The target is a MarR family EPS-associated transcriptional regulator from Gammaproteobacteria.

Target sequence: MSDERRYRLLKLLCEQPQASQRQLSQALGISVGSLNYAVNALIDRGWVKANNFRNSRNKLAYAYLLTPSGIDAKARIAVRFLKRKMDEYEALEQEIAQLKAEVAEMNDRPSVNAHPPTDAARDDLSKTDAS

Starting nanobody, numbered sequentially along the chain: QVQLVESGGGLVQAGASLRLSCAASGSLLSGIFATVGWYRQAPGKQRELVAAILFQGGNTNYADSVKGRFTISRDRAKNMVYLQMNSLKPEDTAVYYCNFGLQDGDYSYESWGQGTQVTVSS

Every structure here, and every gain, loss or tie, is a computational estimate rather than a measurement.

Q: Does editing the binder with I32E/D104F/Y107K cost us any predicted binding?

A: Yes, a great deal, and no reliable pose emerges. In the starting design, CDR1's Ile32 packs against the target's Gln21, Asn36, Val39 and Tyr64, while CDR3's Asp104 forms a salt bridge with target Arg22, which Tyr107 only grazes. Burying a charge and removing that bridge could both hurt. The starting design remains the current lead.

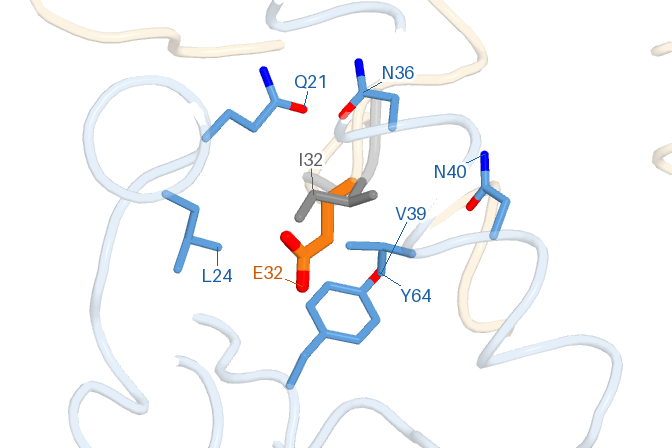
I32E laid onto the earlier pose near target Gln21, Val39 and Tyr64, with the old side chain gray, the new one orange and target residues blue. Here and below, any dashes link polar atoms that lie close in one sampled model; some don't hold up in repeat predictions, and the text doesn't count them.

Q: True or false: G31N/Q56L/S108D makes the nanobody a weaker predicted binder.

A: False, it is predicted to be stronger. Asn31 rests against target Gln21, which glycine hardly reached. In CDR2, Gln56 packed only on target Asn40, whereas leucine adds hydrophobic Val39 and Ile43. CDR3's Asp108 forms salt bridges with target Arg57 and Lys59, where serine had no steady partner. Any of these may outweigh the losses, which include framework Arg76's bridge to target Asp44. All three edits enter the current lead.

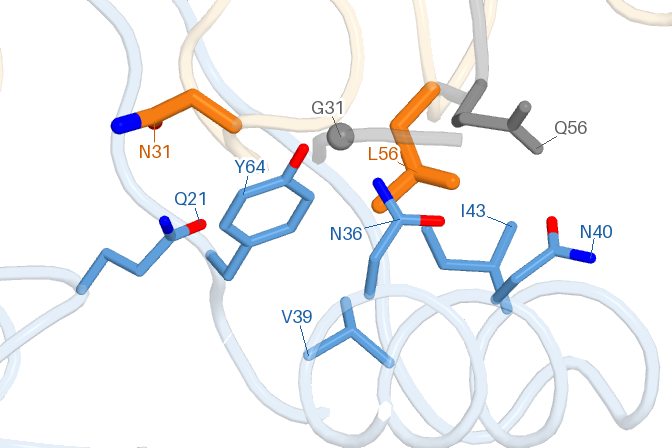
Q56L and G31N with target Gln21, Val39, Asn40 and Ile43.

Q: If we make T35P/N61K, do we lose predicted affinity?

A: Yes, it falls sharply, leaving no trustworthy pose. The binder's Thr35 lay against target Tyr62, and its Asn61 against target Leu60. Proline may distort the backbone, and lysine may suit that hydrophobic neighbor poorly. We keep neither.

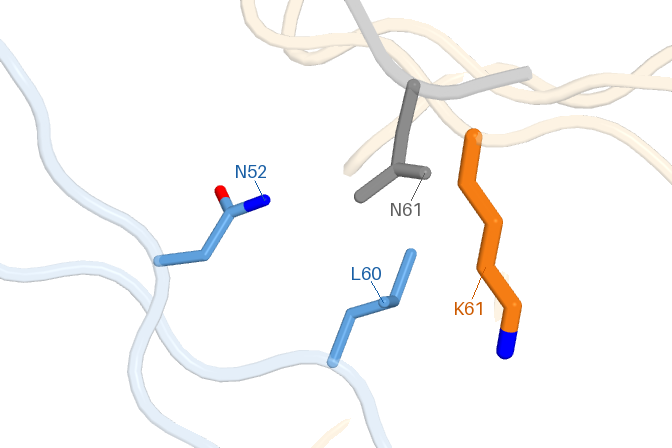
N61K beside target Asn52 and Leu60.

Q: True or false: the D108Y variant is predicted to bind less tightly than the current lead.

A: False; it is predicted to bind more tightly. Tyrosine gives up both salt bridges but packs against target Arg57 and Lys59. An aromatic ring can lie along these long, positively charged side chains, which may be worth more than exposed ion pairs. This edit came alone, so it earns the credit and joins the current lead.

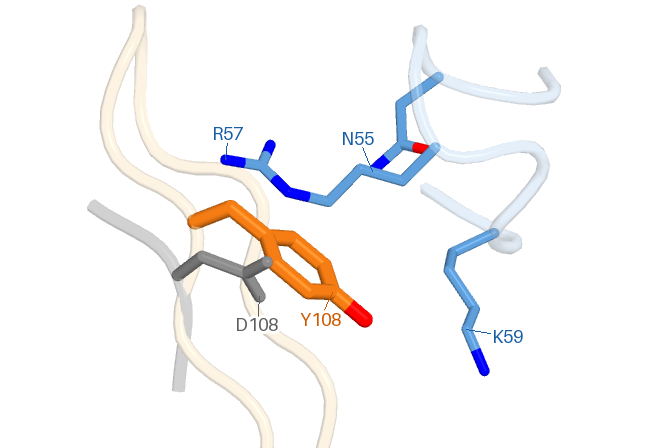
D108Y with target Asn55, Arg57 and Lys59.

Q: May I ask whether I32Y/F33T/T60V reduces the binder's modelled hold?

A: Yes, it is greatly reduced. Tyr32 keeps isoleucine's packing partners and adds target Gln21. But Phe33 packed against the target's Ser20, Gln21 and Tyr64, and threonine merely brushes Tyr62 and Tyr64. Binder position 60 hardly meets the target either way. Losing Phe33's ring is a plausible cause, though not isolated. The current lead stands.

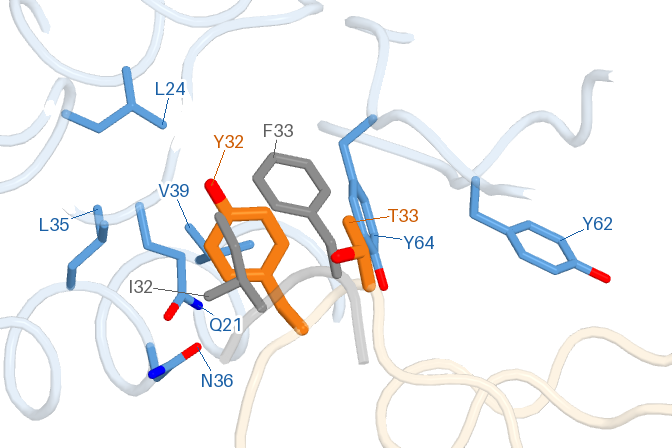
I32Y and F33T among target Gln21, Leu35, Val39, Tyr62 and Tyr64.

Q: Does I32S/D104S/G105A cost us anything in predicted binding?

A: Yes, the loss is large and the pose uncertain. Serine is probably too small and polar to replace Ile32 against target Leu35 and Val39. In CDR3, Asp104 had hydrogen-bonded to the backbone of target Gln21, while Gly105 skimmed target Gln18 and Ser20. We cannot apportion blame, and all three are dropped.

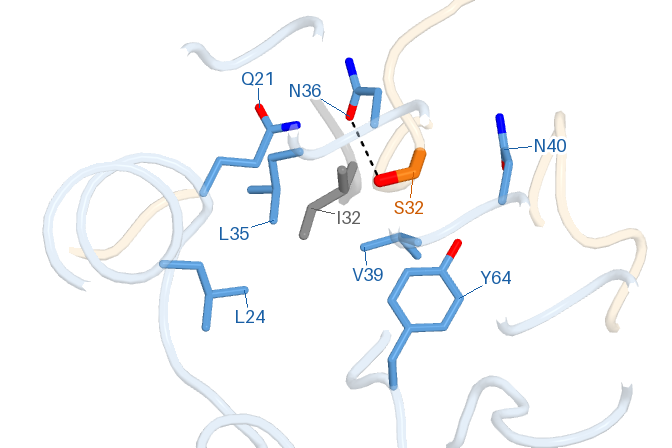
I32S with target Leu35, Asn36, Val39 and Tyr64.

Q: True or false: S30T/A52H/L56W weakens predicted binding.

A: True, it is predicted to be weaker. Thr30 preserves serine's backbone hydrogen bond to target Asn36, and His52 packs on target Leu60 and Tyr62, which alanine scarcely reached. Trp56, however, trades target Val39 and Asn40 for Asn36, and the binder's Ile32 also loses Val39. The large ring may fit badly along this helix. The current lead is unchanged.

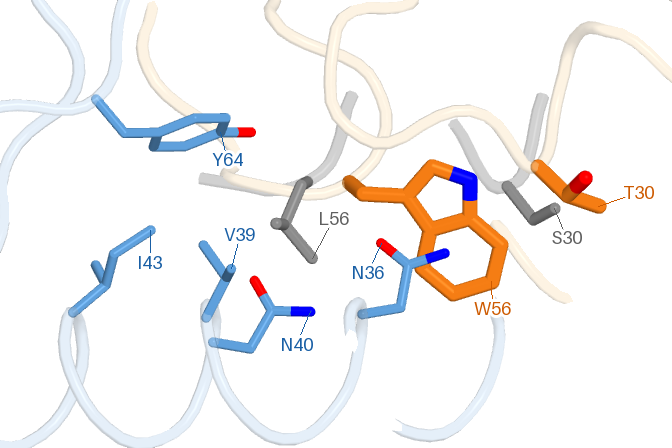
L56W and S30T near target Asn36, Val39 and Asn40.

Q: If we make I32R/F33Y/L54V, does predicted affinity drop?

A: Yes, steeply, and the binder cannot be placed with confidence. All three original residues pack on target Tyr64, with CDR2's Leu54 also covering Tyr62. Adding a charge and a hydroxyl while shortening the leucine may spoil this largely hydrophobic cluster. None is retained.

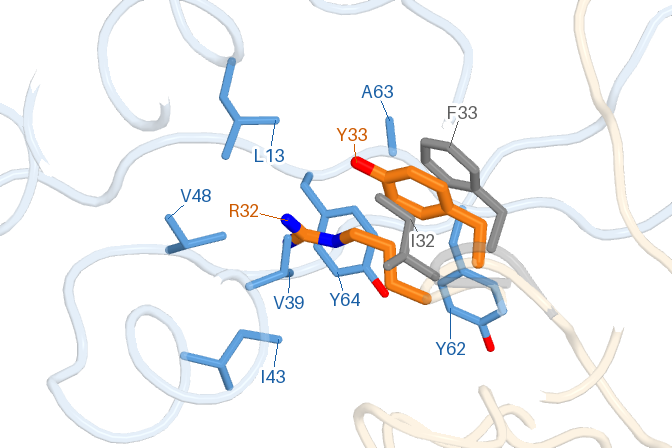
I32R and F33Y laid onto the earlier pose, with target Val39, Tyr62 and Tyr64.

Q: True or false: we expect the L56Y/Q103H variant to bind less tightly than the current lead.

A: True, it is predicted to bind less tightly. CDR3's His103 keeps glutamine's contacts with target Asn55 and Ala61 and adds Phe53. Tyr56 keeps target Asn40 but swaps Val39 for Asn36, and again Ile32 loses Val39. The resemblance to tryptophan suggests that big rings disturb this patch, although neither was tried alone. Both edits are set aside.

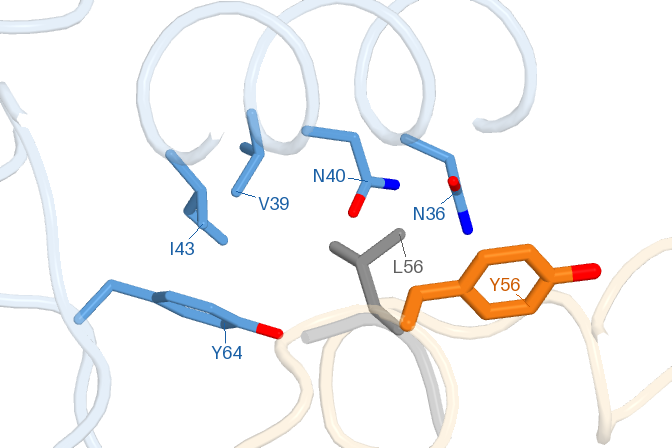
L56Y beside target Asn36, Val39 and Asn40.

Q: Does N31K/T60V/Y108V loosen the modelled hold on the target?

A: Yes, considerably, and no dependable pose results. The binder's Asn31 rested on target Gln21, and its Thr60 was peripheral. Valine probably cannot span target Arg57 and Lys59 as Tyr108 did, but the other edits may contribute. We stay with the current lead.

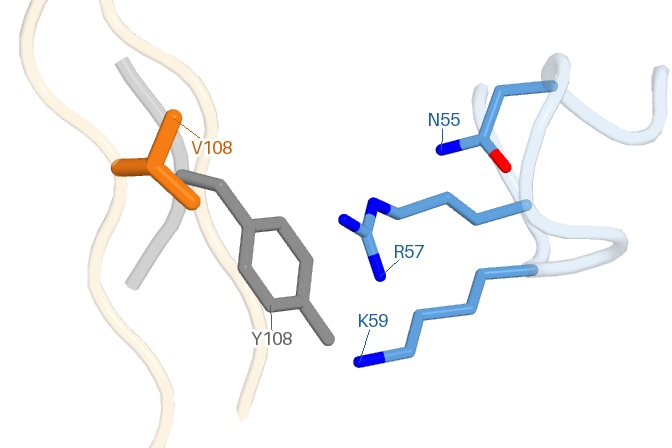
Y108V with target Asn55, Arg57 and Lys59.

Q: Does L54K/G105W cost us predicted binding?

A: Yes, heavily, and the pose is in doubt. Lysine brings a charge where Leu54 met target Tyr62 and Tyr64. Tryptophan adds bulk where Gly105 passed target Gln18 and Ser20, and may restrict the loop. Either could explain the loss, and both are discarded.

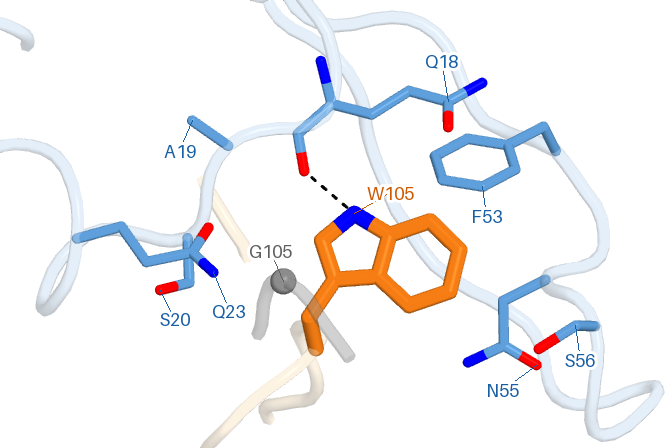
G105W near target Gln18, Ala19 and Ser20.

Q: True or false: L54F makes a weaker predicted binder.

A: True, far weaker in the prediction, with no convincing pose. Phenylalanine is hydrophobic too, yet it cannot stand in for leucine against target Tyr62 and Tyr64. This single edit suggests that the site is selective about shape. Leu54 stays.

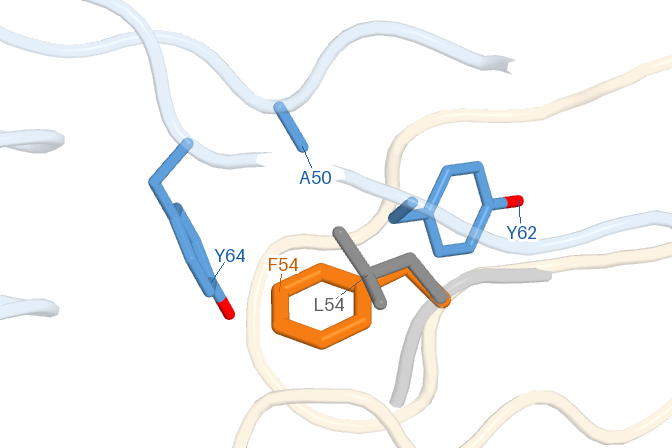
L54F with target Ala50, Tyr62 and Tyr64.

Q: If we make N31S/Q103I, do we lose predicted affinity?

A: No, it is roughly kept. Ser31 hydrogen-bonds to target Gln21 instead of packing on it. Ile103 leaves target Asn55 and Ala61 for Lys59, which loses its salt bridge with the binder's Glu110. Either both positions are tolerant or the effects cancel. Without a gain, the current lead remains.

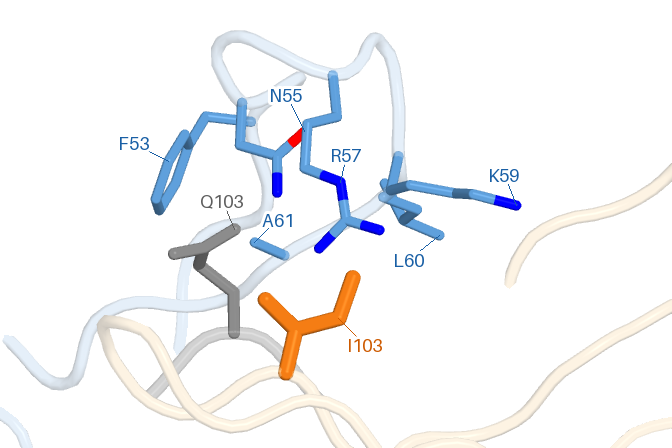
Q103I among target Asn55, Lys59 and Ala61.

Q: True or false: the T35I/G57A variant is modelled to bind less tightly than the current lead.

A: False; it is modelled to bind more tightly. Where CDR1's Thr35 packed only on target Tyr62, isoleucine covers Leu60, Ala61 and Tyr62, a nonpolar stretch of strand. CDR2's Ala57 lightly touches target Ile43, as glycine did, plus Ala50 and Tyr64. The contacts point toward Ile35, but the edits came together, and both enter the current lead.

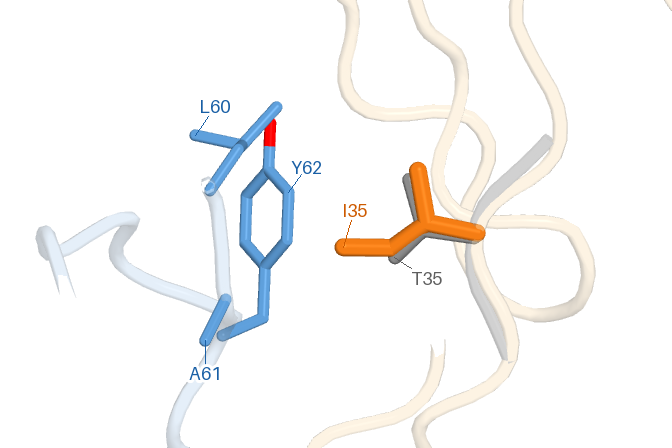
T35I against target Leu60, Ala61 and Tyr62.

Q: Might I ask whether L54I/D104E reduces the predicted hold?

A: Yes, markedly. Ile54 keeps target Tyr62 but loses Tyr64. Glu104 retains aspartate's contacts with target Ser20 and Gln21 and adds a hydrogen bond to Arg22's backbone. Elsewhere, the binder's Asn59 loses target Tyr62, and Tyr108 loses target Arg57. Isoleucine's different branching is a reasonable suspect, though glutamate could also shift CDR3. Neither is kept.

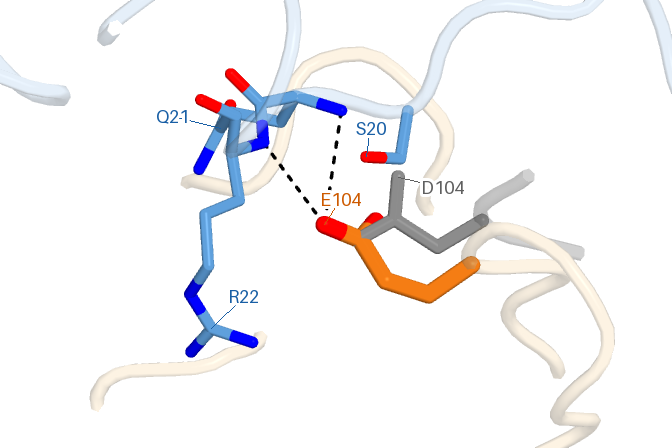
D104E beside target Ser20, Gln21 and Arg22.

The best design overall carries G31N/T35I/Q56L/G57A/D108Y. It has a confidently modelled interface and is predicted to bind far better than the start.

Its sequence: QVQLVESGGGLVQAGASLRLSCAASGSLLSNIFAIVGWYRQAPGKQRELVAAILFLAGNTNYADSVKGRFTISRDRAKNMVYLQMNSLKPEDTAVYYCNFGLQDGDYYYESWGQGTQVTVSS

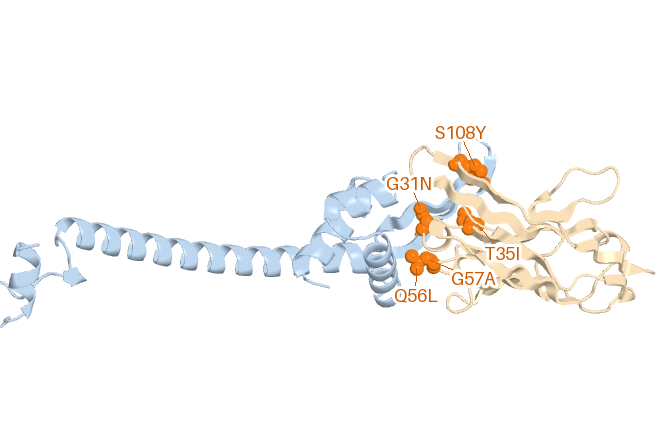
The final complex, with the target pale blue, the binder pale orange and the changed side chains as orange spheres.

The predictions favor a well-fitted hydrophobic center: binder Ile32, Phe33 and Leu54 around target Tyr64, Ile35 along target Leu60 to Tyr62, and Leu56 against target Val39. At the edges, they favor an aromatic side chain at binder position 108, against target Arg57 and Lys59, and retaining Asp104 by the backbone of target Gln21. Binder positions 31 and 103 appear more forgiving.

They disfavor phenylalanine at binder position 54. Other replacements at 54, any at 32 or 104, large rings at 56 and proline at 35 also look best avoided, though these were tried only alongside other edits.